The target is a DUF3889 domain-containing protein from Peribacillus loiseleuriae.

Target sequence: MLSGECFATKKTQEKYPNARIIDYLHIGRISGPQSSIEKFKLRLRDNRREFGVFINSEYNNETERVIKISYKETPN

Starting antibody Fv, numbered sequentially along each chain: VH: QVQLQQSGPELVKPGVSVKISCKASGYSLGGYEWYWVKQRPGQGLEWIGWINTLFGLIKYNEKFKGKATLTADTSSSTASMQLSSLTSEDSAVYFCARLGSADMVYWGQGTSVTVSS VL: DIVLTQSPASLAVSLGQRATISCRASESLSFEGLDQLNWYQQKPGQPPKLLIYRASNLQSGIPARFSGSGSRTDFTLTINPVEADDVATYYCQQHKSSRITFGSGTKLEIK

Predicted structure:
Amino acid sequence: MLSGECFATKKTQEKYPNARIIDYLHIGRISGPQSSIEKFKLRLRDNRREFGVFINSEYNNETERVIKISYKETPN
Amino acid sequence: QVQLQQSGPELVKPGVSVKISCKASGYSLGGYEWYWVKQRPGQGLEWIGWINTLFGLIKYNEKFKGKATLTADTSSSTASMQLSSLTSEDSAVYFCARLGSADMVYWGQGTSVTVSS
Amino acid sequence: DIVLTQSPASLAVSLGQRATISCRASESLSFEGLDQLNWYQQKPGQPPKLLIYRASNLQSGIPARFSGSGSRTDFTLTINPVEADDVATYYCQQHKSSRITFGSGTKLEIK
């Protein structure tokens, strides 16, 4: 599997072009019958703001193609 | 499928440095995390730090900052840990581990470091 | 750092019986709908071997007589039935934080 981490990195850089990734946590996978969600957390820093971003990457179980990615900022 | 092979045992004098290597064989994607763990004789497991080559990130347990230095070479699928200024407290078995996809974890066989005068 | 307290420190169980090992965390390990607690088995001279990930998921290749349960701060590893091959030390480990910690271990013996 070409890594969901690599895809998540590229999408995060696109969404937060002025931020640096300073921490990483793979949270896990929630498996469903036809699709699954890989869950990650990144810690970002830009212009002295430091914040977390939860990333959910949903993919099709058979094709392994990404269906959607969602982001949620958190203070930590 | 993935195997981690660590470098051999080290018997060293206090004050020197050693470098322990951990080489992955089999199919490997860059960007996976490499963990290092210390285990003193008859004792439990202690996390030293991790290196994530995809994000270029390194994180240390504060206890090992200045003691351990983590590096990785993705072209050779090898992670390394240097332990500096060794004392008897550093005598232990050191393990590397790698997080794979789908919550798989692979462990090396361990490297014994003995620091004696 | 998150402290994991295992009990008991050692446990003797007859072959064929149930062994129960407890791990309590200093804060909830529930994170994004998942409990970030793993269980490892370690035999002398060997690296740790992952048994259970995220509280209750059996790792591929591990016999079904191993199971994990619990949530938040209280977790249990159950071995039923205990076999001779299960003589080992068992560790819980959390990955809710990128700063990983392990429990102090539980040594299982056959009575």

All structures and binding effects here are computed predictions, not measurements.

Round 1. With the starting antibody as template, what comes of glycine in place of heavy Leu57, methionine in place of light Leu34 and glycine in place of light Ser98?

Result: The modelled interaction gets weaker, so the template stays. No reliable pose emerges, but the glycines presumably forfeit Leu57's packing on target Ile21, Ile22 and Asp23, and Ser98's hydrogen bond to that aspartate.

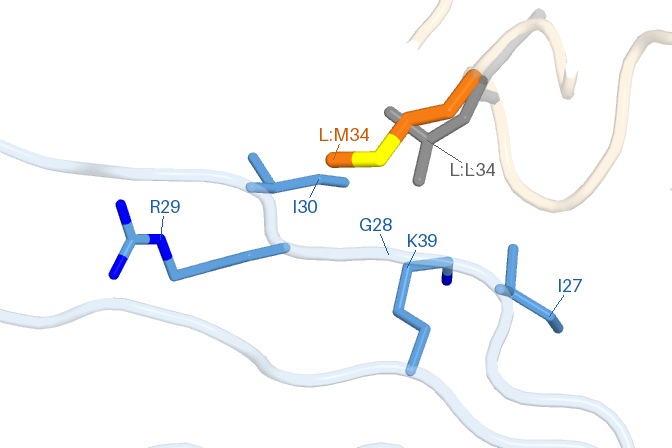
Methionine (orange) in place of light Leu34 (gray), overlaid on the earlier pose, with target Ile27, Gly28 and Ile30 (blue). The close-ups each come from a single predicted structure, whose polar contacts are dashed; the text follows the consensus of the predictions, so the two can differ.

Round 2. What about threonine in place of heavy Phe55 and glutamate in place of light Phe31?

Result: The modelled interaction strengthens, making this the template. The contacts do not explain why: heavy Thr55 loses the ring's packing against target Thr9, Ile21, Tyr24 and Leu42, while light Glu31 keeps target Ile27 and Phe54 but releases Leu25 and Lys41.

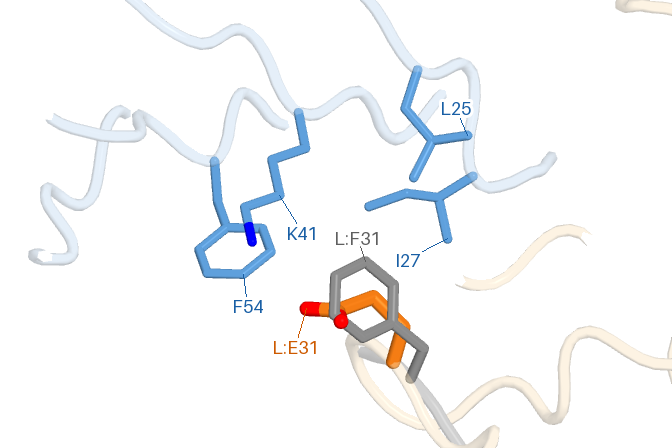
Glutamate in place of light Phe31, with target Leu25, Ile27, Lys41 and Phe54.

Round 3. How do glutamine in place of heavy Tyr32, lysine in place of heavy Leu54 and valine in place of light Leu34 fare?

Result: A far weaker modelled interaction rules them out. The variant cannot be placed confidently. Both heavy residues had rested against target Glu5, so disturbed packing on that helix may contribute.

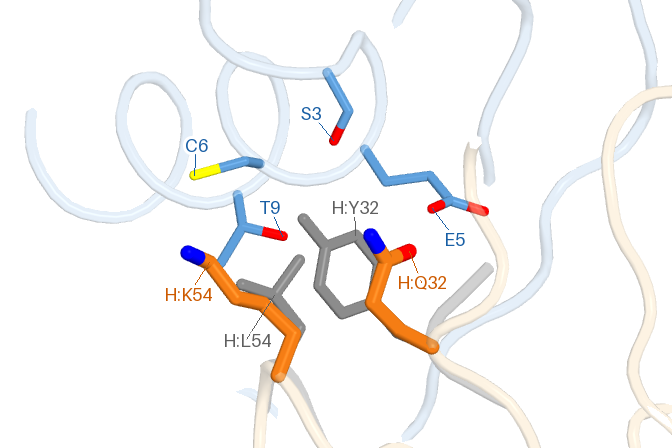
Heavy Lys54 and Gln32 overlaid on the earlier pose, with target Glu5 and Cys6.

Round 4. What follows from isoleucine in place of heavy Leu57 and leucine in place of light Glu32?

Result: The modelled interaction weakens sharply, and neither is kept. The pose is uncertain, but leucine cannot reproduce Glu32's salt bridge to target Lys39, and isoleucine's branching may fit target Ile22 and Asp23 poorly.

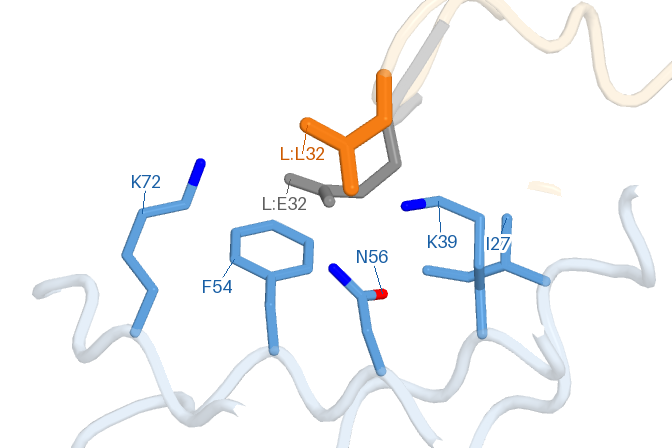
Light Leu32 overlaid on the earlier pose, with target Ile27, Lys39 and Phe54.

Round 5. What happens with glycine in place of heavy Tyr32, alanine in place of heavy Glu33 and serine in place of light His95?

Result: The modelled interaction is about unchanged, and the template stays. The smaller residues loosen contact with target Glu5, Tyr24 and Leu25, respectively. Gains elsewhere may compensate, including a salt bridge from light Glu31 to target Lys41.

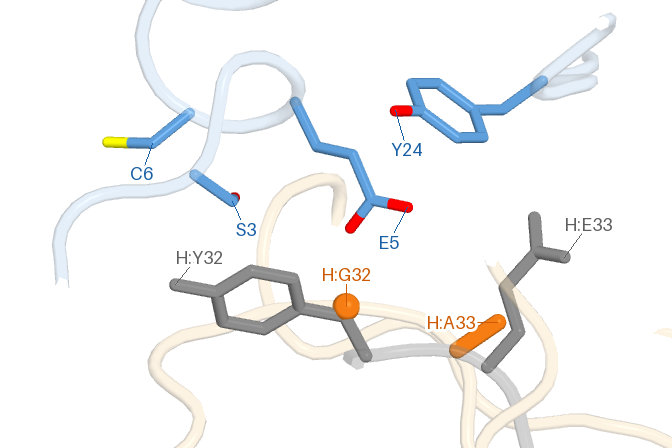
Heavy Gly32 and Ala33, with target Glu5 and Tyr24.

Round 6. What about histidine in place of heavy Lys59, tyrosine in place of light Glu31 and valine in place of light Glu32?

Result: The modelled interaction gets much weaker, so all are dropped. No dependable pose is found. Losing the salt bridges from heavy Lys59 to target Asp23 and light Glu32 to target Lys39 is a plausible cause.

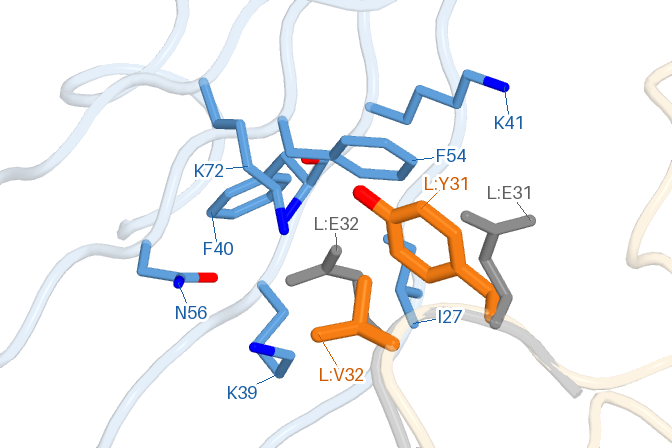
Light Val32 and Tyr31 overlaid on the earlier pose, with target Lys39 and Phe54.

Round 7. How do tyrosine in place of heavy Gly31 and valine in place of light His95 fare?

Result: They greatly weaken the modelled interaction and are discarded. Gly31 had grazed target Glu5 and His95 had leaned on target Leu25; without a trustworthy pose, the cause stays open.

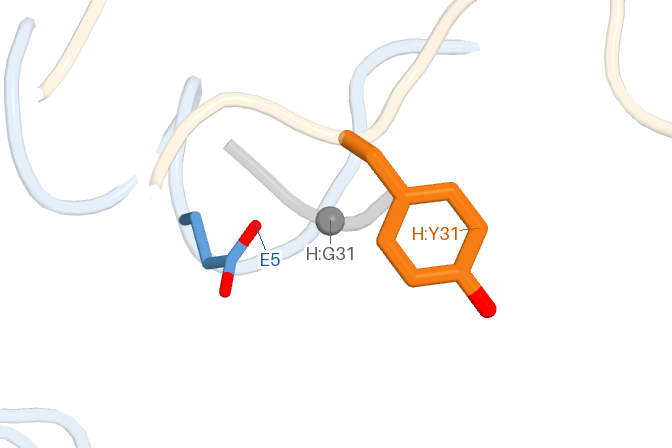
Heavy Tyr31 overlaid on the earlier pose, with target Glu5.

Round 8. What comes of alanine in place of heavy Glu33 and phenylalanine in place of heavy Thr55?

Result: A stronger modelled interaction makes this the template. Ala33 gives up target Tyr24, while the restored ring lies against target Thr9, Ile21 and Tyr24. Covering that largely nonpolar patch may help, although round 2 improved without the ring.

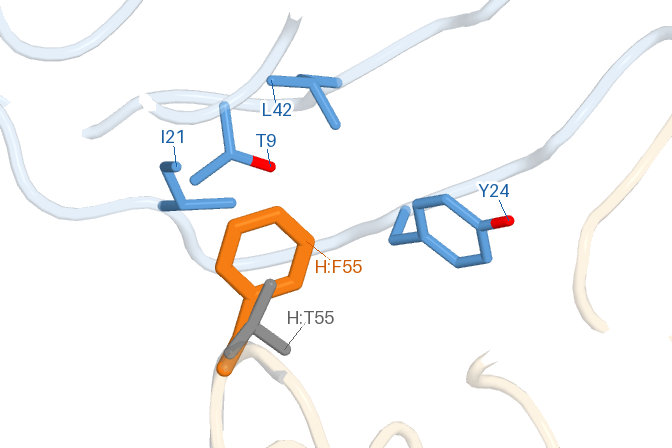
Phenylalanine in place of heavy Thr55, with target Thr9, Ile21 and Tyr24.

Round 9. On the heavy chain, what about aspartate in place of Leu29, arginine in place of Tyr32 and isoleucine in place of Phe55?

Result: The modelled interaction holds roughly level, and none is adopted. Ile55 retains only target Ile21, and Arg32 trades tyrosine's contacts with target Ser3 and Glu5 for a backbone hydrogen bond to Glu5. A regained salt bridge between heavy Lys59 and target Asp23 may offset the lost packing.

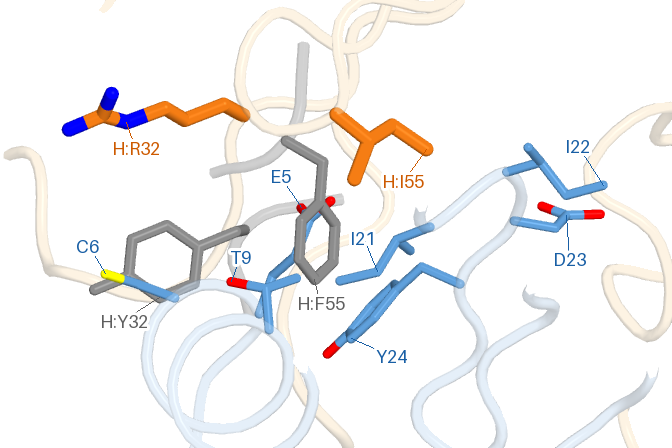
Heavy Ile55 and Arg32, with target Glu5, Ile21 and Tyr24.

Round 10. What happens with tyrosine in place of heavy Gly31 and phenylalanine in place of heavy Leu54?

Result: The modelled interaction weakens, and the template stands. Tyr31 reaches target Ser3, Glu5 and Cys6, while heavy Phe54 exchanges target Glu5 for Thr9. Despite the added contact, these rings may be too bulky beside the helix.

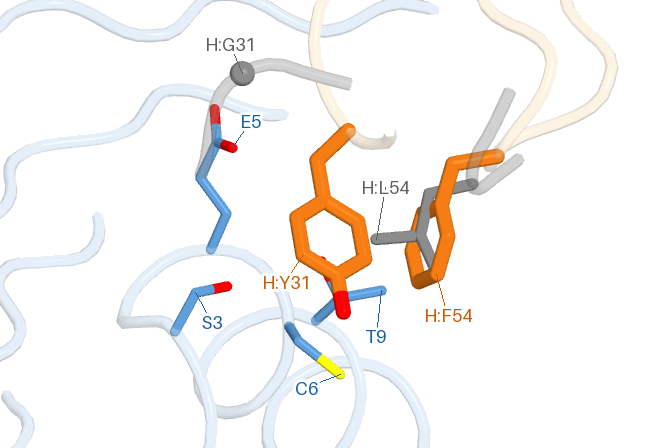
Heavy Phe54 and Tyr31, with target Glu5, Cys6 and Thr9.

Round 11. What follows from glycine in place of heavy Tyr32, isoleucine in place of light Glu31 and leucine in place of light Gln36?

Result: The modelled interaction gets stronger, and all enter the template. Gly32's backbone hydrogen-bonds to target Glu5, and heavy Trp50 now meets target Tyr24. Light Ile31 sits against target Ile27 and Phe54, while Leu36 keeps glutamine's packing on target Ile27 without its hydrogen bond. Nonpolar side chains plausibly suit this patch, though no mutation is tested alone.

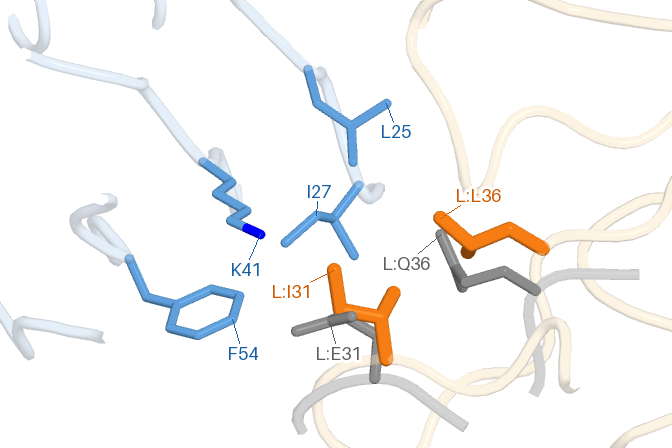
Light Ile31 and Leu36, with target Ile27 and Phe54.

Round 12. How do serine in place of heavy Leu29, glycine in place of heavy Ala102 and tyrosine in place of light Leu34 fare?

Result: Together they strengthen the modelled interaction and join the template. Ser29 and Gly102 only brush target Met1 and His26, respectively, and Tyr34 covers target Ile30 and Lys39 as leucine did. The benefit may be indirect, since heavy Phe55, Leu57 and Leu99 gain target Phe40, Tyr24 and His26, respectively, even as other contacts lapse.

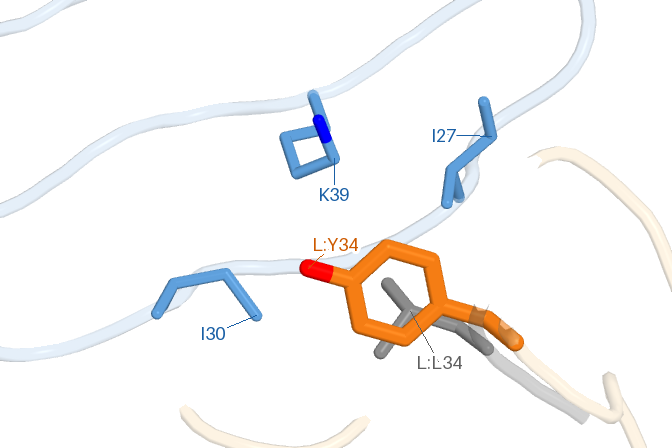
Tyrosine in place of light Leu34, with target Ile30 and Lys39.

Round 13. What about tryptophan in place of light Ser97 and phenylalanine in place of light Ser98?

Result: The modelled interaction is far weaker, and both are rejected. Trp97 hardly reaches the target. Phe98 spreads across target Asp23 to Leu25, Lys41 and Arg43 but loses serine's hydrogen bond to Asp23, probably a poor trade on such a charged surface.

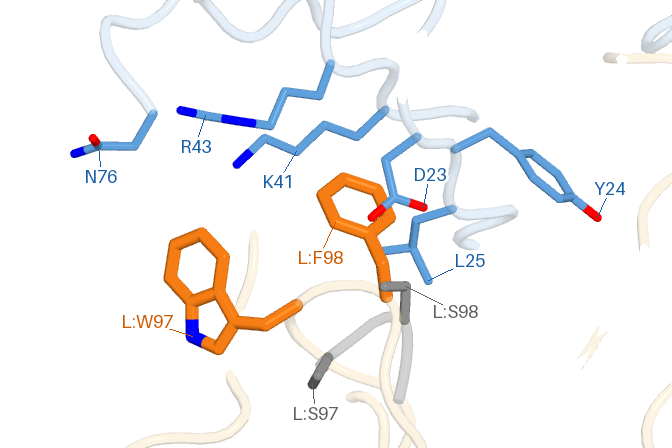
Light Phe98 and Trp97, with target Asp23, Lys41 and Arg43.

Round 14. What comes of glutamate in place of heavy Lys59, leucine in place of heavy Gly100 and glutamate in place of light Ser98?

Result: A much weaker modelled interaction leaves the template unchanged. Target Asp23 loses its salt bridge and hydrogen bond, and the new glutamates probably repel it. Leu100's backbone hydrogen bond to target His26 apparently cannot compensate.

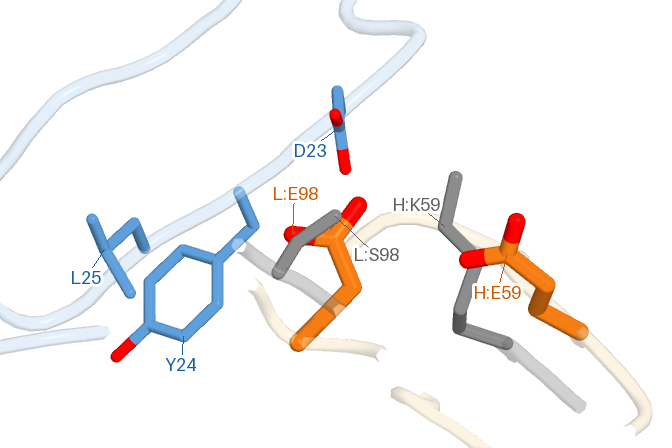
Light Glu98 and heavy Glu59, with target Asp23 and Tyr24.

Round 15. What happens with leucine in place of heavy Ser29, tyrosine in place of heavy Gly32 and serine in place of light His95?

Result: The modelled interaction gets weaker, and none is kept. The pose moves, and the restored heavy residues only skim the target. In this template, His95 hydrogen-bonds to the backbone of target His26 and presses against His26 and Ile27. Serine loses that role, which may explain why it was tolerated in round 5, before the role existed.

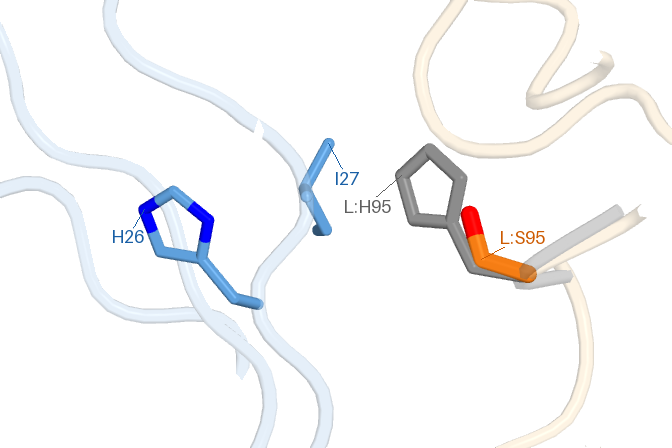
Serine in place of light His95, with target His26 and Ile27.

Round 16. How do leucine in place of heavy Gly31 and threonine in place of light His95 fare?

Result: The pair weakens the modelled interaction and is dropped. Leu31 merely grazes target Leu2. Threonine also loses the hydrogen bond to target His26, supporting the inference that histidine matters here.

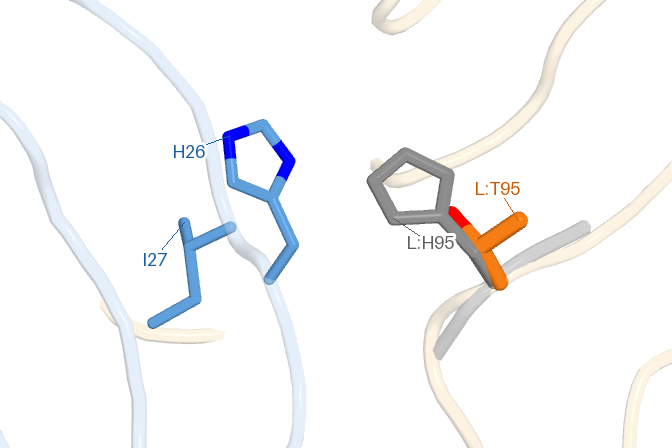
Threonine in place of light His95, with target His26 and Ile27.

Round 17. What follows from phenylalanine in place of heavy Ser29, serine in place of heavy Gly100 and phenylalanine in place of light Tyr34?

Result: The modelled interaction weakens, so the template stays. The new heavy residues offer little contact, while light Phe34 keeps target Ile30 and Lys39 and adds Ile27. The cost may lie elsewhere, as heavy Phe55, Leu57 and Leu99 lose their gains from round 12.

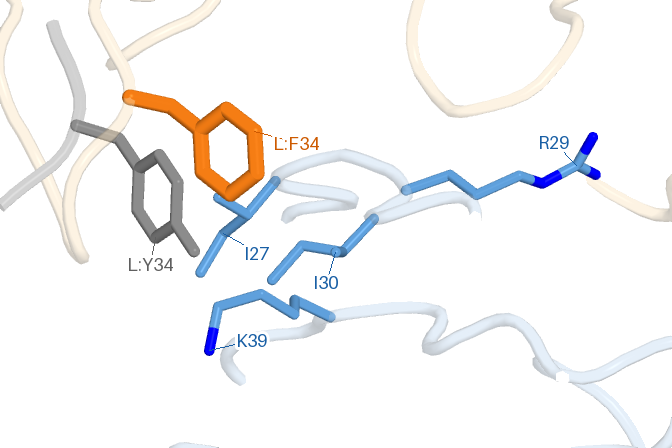
Phenylalanine in place of light Tyr34, with target Ile27, Ile30 and Lys39.

The best design is the template from round 12: VH: QVQLQQSGPELVKPGVSVKISCKASGYSSGGGAWYWVKQRPGQGLEWIGWINTLFGLIKYNEKFKGKATLTADTSSSTASMQLSSLTSEDSAVYFCARLGSGDMVYWGQGTSVTVSS VL: DIVLTQSPASLAVSLGQRATISCRASESLSIEGYDLLNWYQQKPGQPPKLLIYRASNLQSGIPARFSGSGSRTDFTLTINPVEADDVATYYCQQHKSSRITFGSGTKLEIK

Its predicted binding is far stronger than that of the start, from which it differs by heavy Ser29, Gly32, Ala33 and Gly102 and light Ile31, Tyr34 and Leu36.

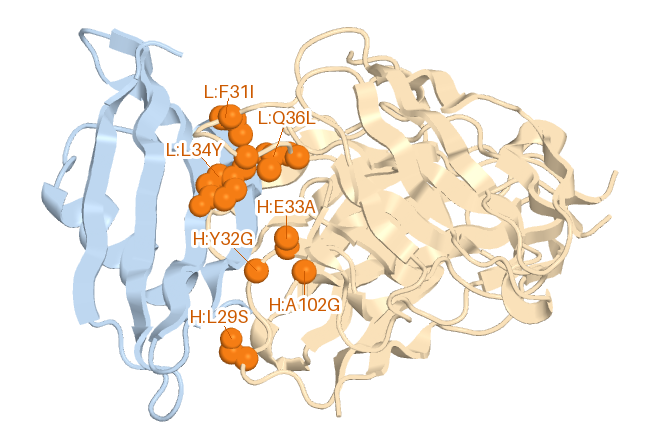
The final complex, with the target pale blue, the binder pale orange and changed side chains as orange spheres.

The predictions favor a binder that gives target Asp23 a positive charge and a small hydrogen-bond donor, heavy Lys59 and light Ser98. Nonpolar heavy Trp50, Phe55 and Leu57 cover the patch around target Ile21 and Tyr24, with heavy Leu54 against the helix. Light Ile31, Leu36 and Tyr34 supply nonpolar surface for target Phe54, Ile27 and Ile30, respectively. Light His95 and Arg54 hydrogen-bond to the target's backbone, and acidic light Glu32 pairs with a target lysine, Lys72 in the final model.

The predictions disfavor acids facing target Asp23, large rings at light 97 and 98, nonpolar residues at light 32, bulk at heavy 31 and loss of light His95's hydrogen bond. Because the mutations always come in groups, each of these preferences remains an inference.